The target is a DUF721 domain-containing protein from Bacteroidales.

Target sequence: MKRTEAKNVGQIINDLLKKENLDVALDEHRASALWPQIVGDGINRYTISRSVTGGVMTVRLSSASLANELMLIRASIIQRINEALGREIIHEIIFK

Starting nanobody (VHH), numbered sequentially: QVQLVETGGGLVQPGGSLRLSCAASGFTMRFFDMGWARQVPGKGLEWVSRIDVNGNTDYQDSVKGRFTISRDNAKSTVYLQMNSLKPEDTAVYYCAKFLFPYSDEGALWGQGTQVTVSS

Here is the predicted structure of the unmutated complex.
């Protein structure tokens, strides 16, 4: 009779990794949703789309001059998003 | 490089009026909240007024009804119309560019213009 009722260490590790991946994916979605609150209605009005994958937020804007301005304050935007999440999720923002 | 240059200060009698102007350069003003702060002699820096990108305004209680902030994005200029001036309005007035809504984190300030309200 195998001891298949109890999880082995490998199964416990895999379960923890799966939960952590779901937590990160959820926080990446939350980070994307924070954009309007962080940058405000005026800037958000020029935002066509935004997404987060692998800690990189990609933001498509309808104004190239706005994109250039936001590049200058990228680090501050990243900091404010991560502070609102309570975790270091975003490490890069790309403007398209 | 971001520059904010205030003009329009001077000496005025109590009850008088002044219009301050802030010429902004080195950035696209329409994307950012703008505002005014002042350094009152013997006191610290205090905010005066703020105008957001949509034109919504906010004022310190002591200047409400007397001061009006406005912006002209086409001229990259912010204004502060100051009416019914009092001696306590005597200060160096600074124009400000804000990075984020509802926050003064990382705000940039100009060189200031002196306003003196005295008989």
């Amino acid at each position: 009779m195998k001891r298949t009722e109890a999880k082995n260490v490998g199964q416990i590790i895999n379960d923890l990794l799966k939960k952590e991946n779901l937590d990160v994916a959820l926080d990446e979605h939350r980070a994307s949703a924070l954009w309007p609150q962080i940058v405000g209605d005026g800037i958000n009005r020029y935002t066509i789309s935004r997404s987060v994958t692998g800690g990189v937020m990609t933001v498509r804007l309808s104004s190239a001059s706005l994109a250039n301005e936001l590049m200058l304050i990228r680090a501050s935007i990243i900091q404010r998003i991560n502070e609102a999440l309570g975790r270091e999720i975003i490490h890069e923002i790309i403007f398209k | 490089q971001v520059q904010l240059v205030e003009t329009g200060g001077g000496l005025v009698q109590p009850g008088g009026s002044l219009r301050l102007s802030c010429a902004a350069s080195g950035f696209t003003m329409r994307f950012f909240d703008m505002g005014w702060a002042r350094q009152v002699p013997g006191k610290g820096l205090e905010w005066v007024s703020r105008i957001d990108v949509n034109g919504n305004t906010d004022y310190q209680d002591s200047v409400k009804g007397r001061f009006t902030i406005s912006r002209d994005n086409a001229k990259s200029t912010v204004y502060l119309q100051m009416n019914s001036l009092k001696p306590e309005d005597t200060a160096v007035y600074y124009c400000a560019k804000f990075l984020f809504p509802y926050s003064d984190e990382g705000a940039l300030w100009g060189q200031g213009t002196q306003v003196t309200v005295s008989s």

Nothing here is measured in an assay: all structures and all effects on binding are model predictions.

## Mutant 1: phenylalanine 100 to tyrosine

In the starting design, which serves as the first reference, Phe100 of CDR3 lies against the target's helical residues Ser76, Ile77 and Arg80. Mutating it to tyrosine is expected to leave affinity about the same, and the reference is kept.

Tyr100 still rests on Ser76 and Arg80, and it hydrogen-bonds to Ser76 and the backbone of Ile77. These bonds may only repay the cost of taking the new hydroxyl out of water.

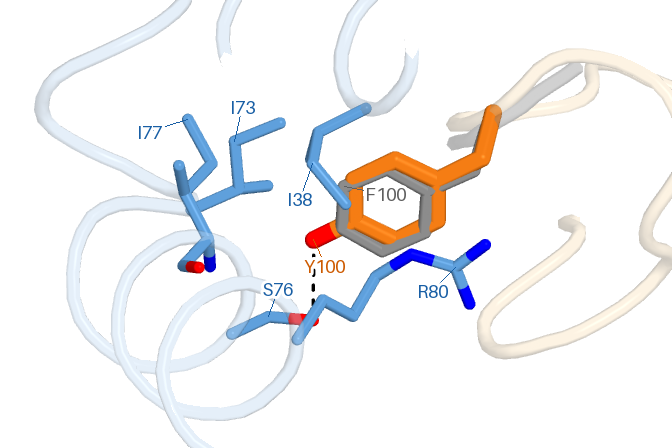
Phenylalanine 100 (gray) to tyrosine (orange), with target residues Ile38, Ile73, Ser76, Ile77 and Arg80 in blue. These views use one predicted model apiece and draw its polar contacts as dashes; the text follows the consensus of the predictions, so the two can differ.

## Mutant 2: valine 53 to threonine

Val53, in CDR2, sits against Gly42 in a target helix. With threonine in its place, the nanobody is expected to be a stronger binder, and this mutant becomes the reference.

Thr53 keeps the contact with Gly42 and adds a hydrogen bond to its backbone. Glycine leaves the main chain accessible, and threonine is close to valine in shape, so the gain probably comes from adding a polar bond without disturbing the fit.

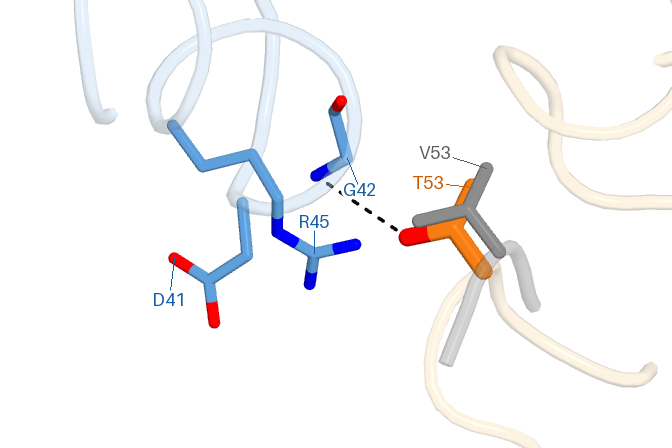
Valine 53 to threonine, with target residues Asp41, Gly42 and Arg45.

## Mutant 3: phenylalanine 32 to tyrosine

The ring of Phe32, in CDR1, leans on the target's Glu69. Changing it to tyrosine is expected to enhance affinity, and the mutation is carried forward alongside Thr53.

Tyr32 forms a hydrogen bond with Glu69. A carboxylate is a good acceptor, so a ring bearing a donor likely suits it better than a purely nonpolar one.

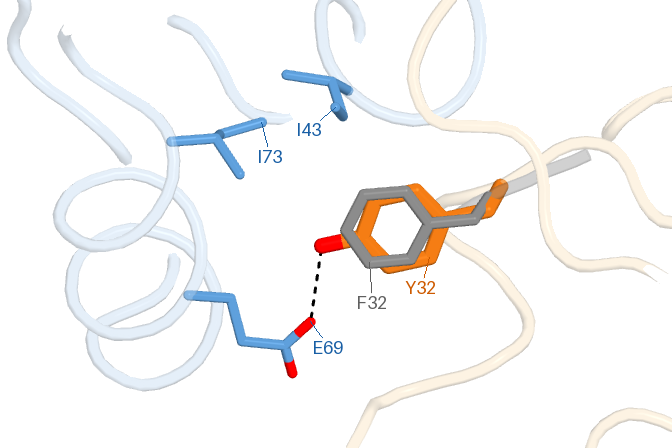
Phenylalanine 32 to tyrosine, beside Ile43, Glu69 and Ile73 of the target.

## Mutant 4: tyrosine 32 to tryptophan

Tyr32, hydrogen-bonded to the target's Glu69, is next replaced by tryptophan. The result is expected to be a much stronger binder and becomes the reference, now carrying Trp32 and Thr53.

Trp32 also bonds to Glu69, and it reaches the target's Ile43 and Ile73 as well. The indole appears to serve both sides of a mixed surface, offering its NH to the acid and its broad ring system to the hydrophobic side chains.

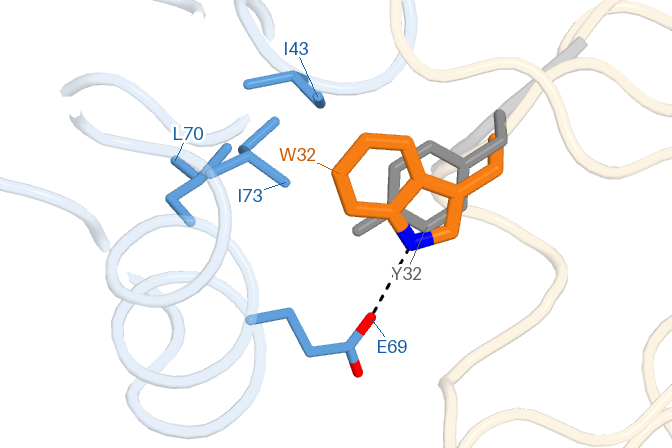
Tyrosine 32 to tryptophan, with target residues Ile43, Glu69, Leu70 and Ile73.

## Mutant 5: phenylalanine 27 to arginine

Phe27 of CDR1 only grazes the target's Glu69. Arginine at this position is expected to reduce affinity and is not adopted.

Arg27 finds no lasting partner on the target, but the contacts around Glu69 rearrange. The binder's Thr28 and Trp32 settle against it and Lys97 forms a salt bridge to it, while the Thr28 backbone hydrogen bond and the Phe31 contact with it are lost. The penalty may therefore be indirect, arising from a change in how CDR1 sits.

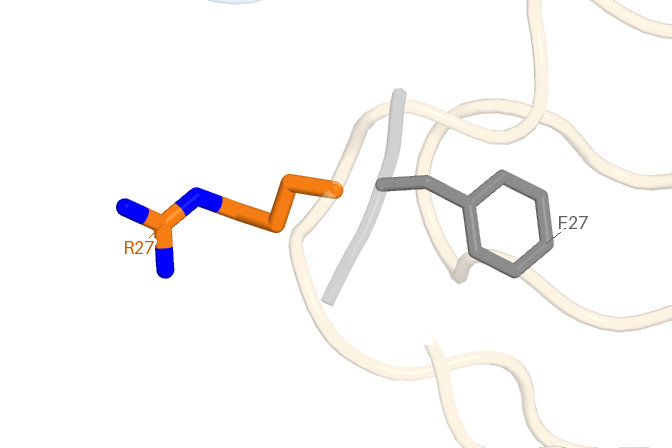
Phenylalanine 27 to arginine, with the old binder overlaid on the new pose and no target residue near enough to draw.

## Mutant 6: phenylalanine 100 to aspartate

In the current reference, the binder's Phe100 touches Ile38, Ile73, Ser76, Ile77 and Arg80 of the target. The aspartate mutant is expected to be a much weaker binder, so phenylalanine stays.

Asp100 contacts only Arg80, with which it forms a salt bridge, and the binder's Phe31 loses its contact with Glu69. An ion pair seems a poor exchange for a large ring covering the isoleucines, and a charge is also unwelcome beside such a nonpolar patch.

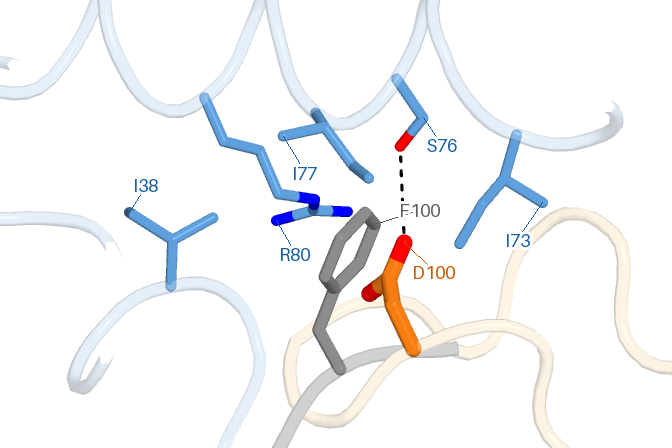
Phenylalanine 100 to aspartate, with target residues Ile38, Ile73, Ser76, Ile77 and Arg80.

## Mutant 7: glutamate 105 to aspartate

Glu105 of CDR3 forms a salt bridge with the target's Arg80 but also lies near the like-charged Glu83. Shortening it to aspartate is expected to have little effect on affinity, and the reference is unchanged.

Asp105 keeps the salt bridge and is no longer close to Glu83, while the binder's Asn54 loses a hydrogen bond to the target's Asp41. These changes may offset each other, and either acid appears able to pair with Arg80.

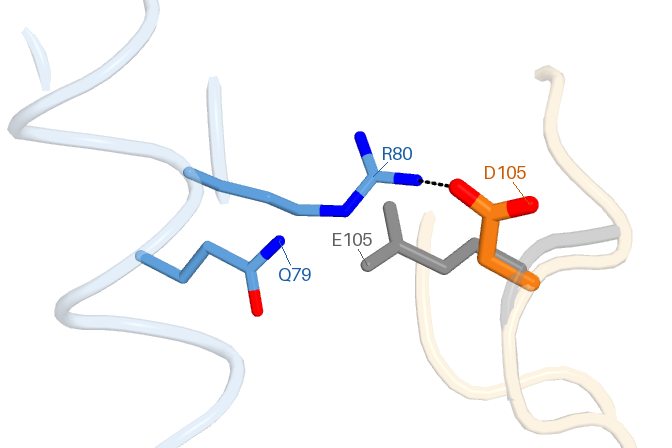
Glutamate 105 to aspartate, beside Gln79 and Arg80 of the target.

## Mutant 8: proline 101 to tyrosine

Pro101, in CDR3, nestles against the target's Val39 and Gly40, where a helix gives way to a short loop. A mutation to tyrosine is expected to reduce affinity, and it is set aside.

Tyr101 stays on Gly40 and makes a main-chain hydrogen bond to the backbone of the target's Ile38. However, the Val39 contact disappears, as does a hydrogen bond from the binder's Arg30 to the target's Tyr46. Proline's compact fit and its restraint of the loop probably matter more than the added bond.

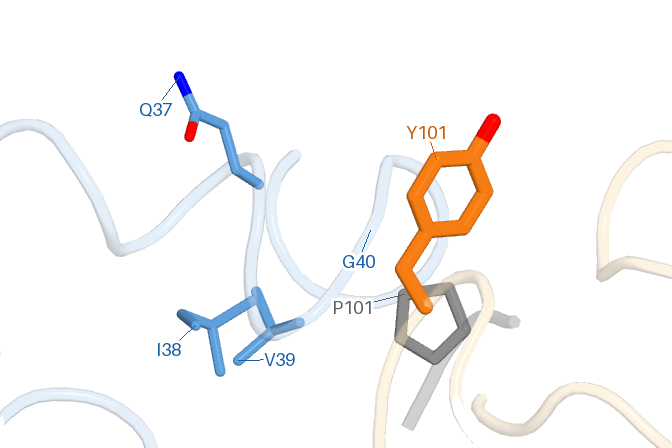
Proline 101 to tyrosine, with target residues Gln37, Ile38, Val39 and Gly40.

## Mutant 9: phenylalanine 27 to serine

The binder's Phe27, with its marginal contact to the target's Glu69, is changed to serine. This mutant is expected to bind about as well as the reference, which is retained.

Ser27 hydrogen-bonds to Glu69, which also gains packing from Trp32 and a salt bridge from Lys97 of the binder, but loses the Thr28 side-chain hydrogen bond and the Phe31 contact. The ring at position 27 thus looks dispensable. Unlike arginine, serine preserves the Thr28 backbone bond to Glu69, which may account for the difference between them.

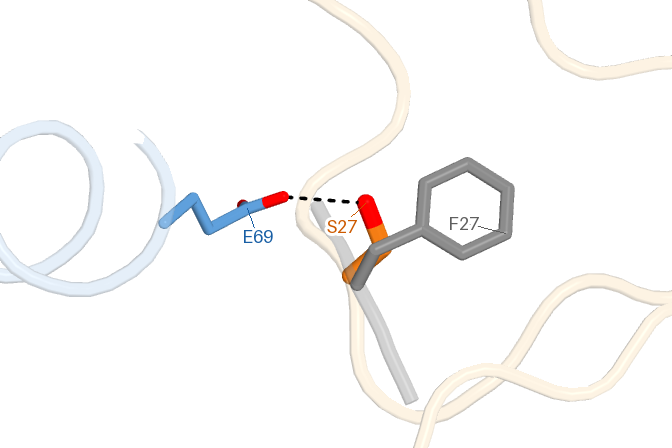
Phenylalanine 27 to serine, beside the target's Glu69.

## Mutant 10: proline 101 to threonine

Threonine replaces the binder's Pro101, which rests on Val39 and Gly40 of the target. A weaker binder is expected, and the reference keeps its proline.

Thr101 merely brushes Gly40 and no longer meets Val39. Since a small residue fares poorly, as a large one does, the likely cause is the loss of the proline ring more than the bulk of its replacement.

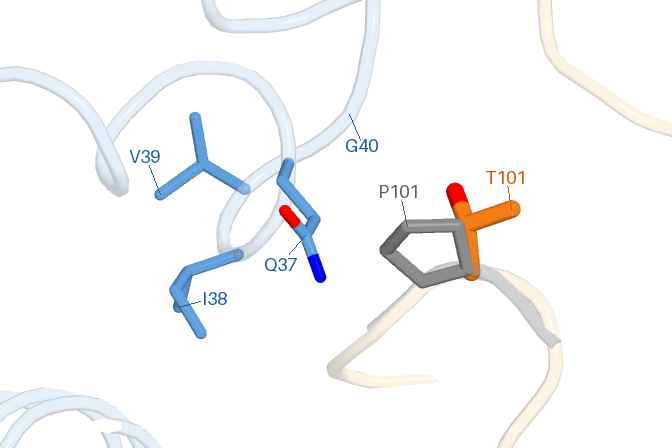
Proline 101 to threonine, with target residues Gln37, Ile38, Val39 and Gly40.

## Mutant 11: proline 101 to glutamate

This mutation puts glutamate in place of Pro101, next to the target's Val39 and Gly40. It is expected to reduce affinity and is not carried forward.

Glu101 touches Gly40 and hydrogen-bonds to the backbone of the target's Asp41. As with tyrosine, a new polar bond apparently fails to make up for the missing Val39 contact and a less constrained backbone.

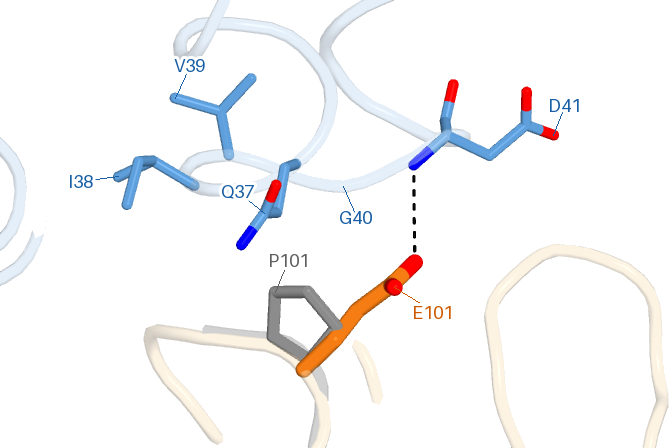
Proline 101 to glutamate, with target residues Gln37, Ile38, Val39, Gly40 and Asp41.

## Mutant 12: phenylalanine 100 to tyrosine

The first mutation is repeated with Trp32 and Thr53 present, where Phe100 contacts the target's Ile38, Ile73, Ser76, Ile77 and Arg80. No appreciable change in affinity is expected, and Phe100 remains in the reference.

Tyr100 preserves all of this packing and adds hydrogen bonds to Ser76 and the Ile77 backbone. The matching outcome in both backgrounds suggests that the aromatic ring does the work and the hydroxyl is simply tolerated.

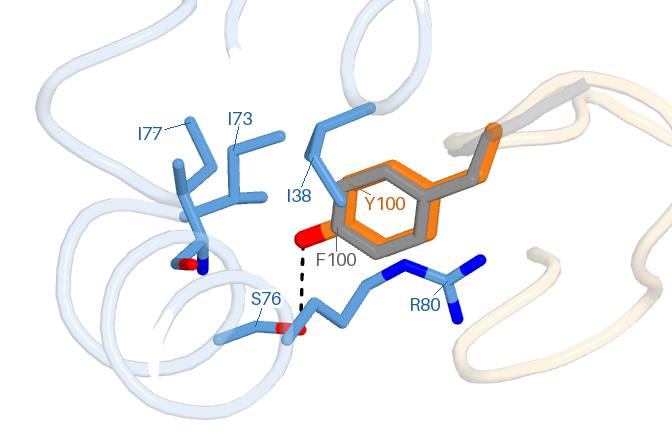
Phenylalanine 100 to tyrosine, among Ile38, Ile73, Ser76, Ile77 and Arg80 of the target.

## Mutant 13: phenylalanine 31 to tyrosine

Phe31 of CDR1 lies against the target's Tyr46, Leu66 and Glu69. The tyrosine mutant is expected to be a comparable binder and does not displace the reference.

Tyr31 holds the same contacts and extends hydrogen bonds to the target's Ser63 and Ser65. These hydroxyl groups can also bond to water, so pairing them with each other may bring little net benefit.

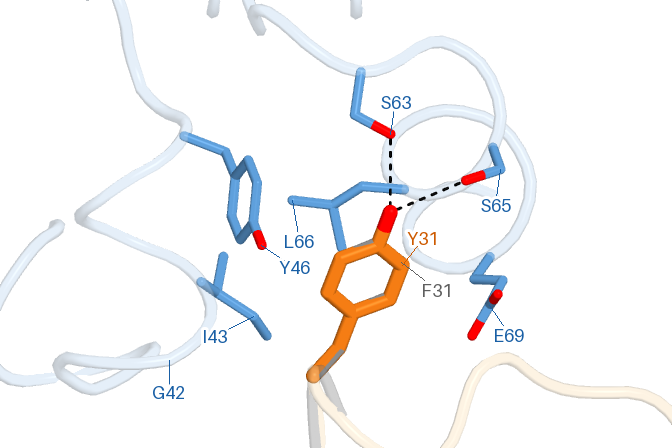
Phenylalanine 31 to tyrosine, with target residues including Tyr46, Ser63, Ser65, Leu66 and Glu69.

## Mutant 14: proline 101 to methionine

Pro101, the binder's contact with target residues Val39 and Gly40, is mutated to methionine. This is expected to reduce affinity sharply, and the reference stands.

Met101 retains only the Gly40 contact. Hydrophobicity alone does not appear to replace proline, plausibly because a long, flexible chain offers neither its shape nor its rigidity. The contacts do not explain why methionine fares worse than the other replacements.

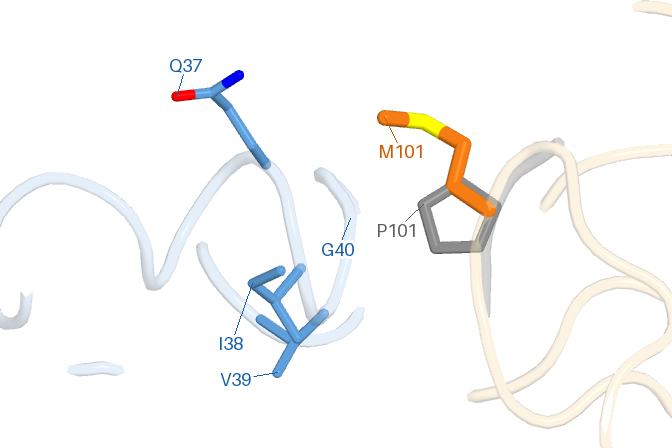
Proline 101 to methionine, with target residues Gln37, Ile38, Val39 and Gly40.

## Mutant 15: phenylalanine 31 to threonine

The binder's Phe31, which spans Tyr46, Leu66 and Glu69 of the target, is exchanged for threonine. The mutant is expected to be a far weaker binder and is dropped.

Thr31 reaches only Tyr46. The neighboring Trp32 picks up a contact with the target's Leu70, but this seems insufficient to compensate. Given that tyrosine is tolerated, position 31 probably needs a ring large enough to cover the surface from Tyr46 to Leu66.

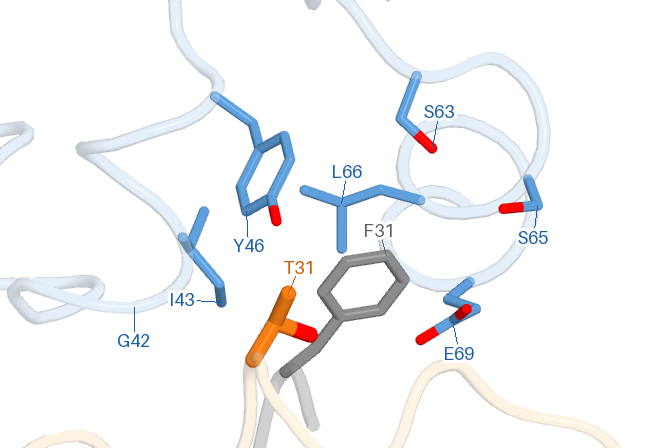
Phenylalanine 31 to threonine, with target residues including Ile43, Tyr46, Leu66 and Glu69.

## Mutant 16: leucine 99 to asparagine

Leu99 of CDR3 touches the target's Ile73. With asparagine here, affinity is expected to stay much the same, and the reference keeps leucine.

Asn99 still meets Ile73. Elsewhere, the binder's Trp32 gains packing against Glu69 and its Asn54 loses the hydrogen bond to Asp41. Tolerance of a similarly sized polar residue suggests that position 99 depends little on hydrophobic character.

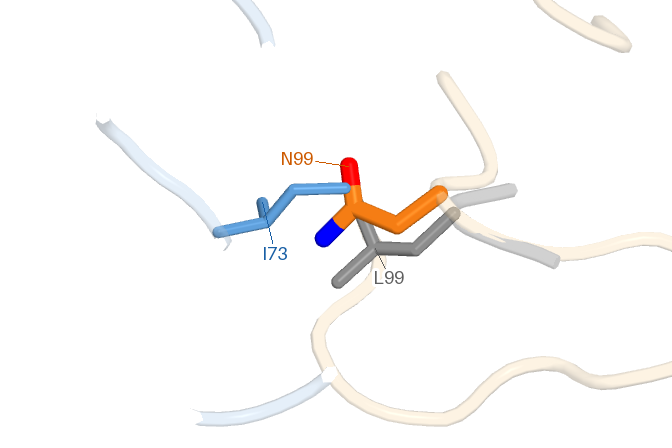
Leucine 99 to asparagine, beside the target's Ile73.

## Final design and target preferences

The best design in the series is mutant 4, which differs from the start by phenylalanine 32 to tryptophan and valine 53 to threonine. It is expected to be a much stronger binder than the starting nanobody, and its interface is predicted with confidence.

Final sequence: QVQLVETGGGLVQPGGSLRLSCAASGFTMRFWDMGWARQVPGKGLEWVSRIDTNGNTDYQDSVKGRFTISRDNAKSTVYLQMNSLKPEDTAVYYCAKFLFPYSDEGALWGQGTQVTVSS

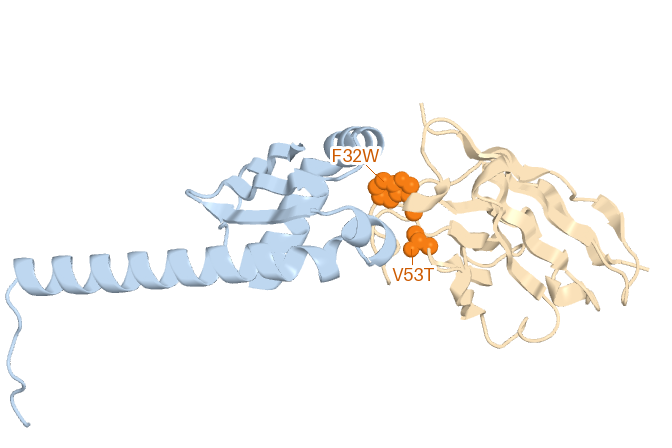
The whole final complex, with the target in pale blue, the binder in pale orange and the side chains that differ from the start as orange spheres.

The predictions favor large aromatic side chains over the nonpolar faces of the target's helices. Tryptophan is preferred at binder position 32, where it covers the target's Ile43 and Ile73 while bonding to Glu69. Phenylalanine and tyrosine serve about equally at position 31, against target Tyr46 and Leu66, and at position 100, against target Ile38, Ile73 and Ile77. Near the target's glycines, compact residues are favored: proline at 101 against Val39 and Gly40, and threonine at 53 bonding to the Gly42 backbone. Either acid at position 105 pairs with the target's Arg80, while position 99 accepts asparagine and position 27 accepts serine.

The predictions disfavor trading the rings at 31 and 100 for small polar or charged residues, replacing Pro101, and placing arginine at 27. New hydrogen bonds and salt bridges are expected to enhance affinity only in some places, and none makes up for lost packing at positions 100 and 101.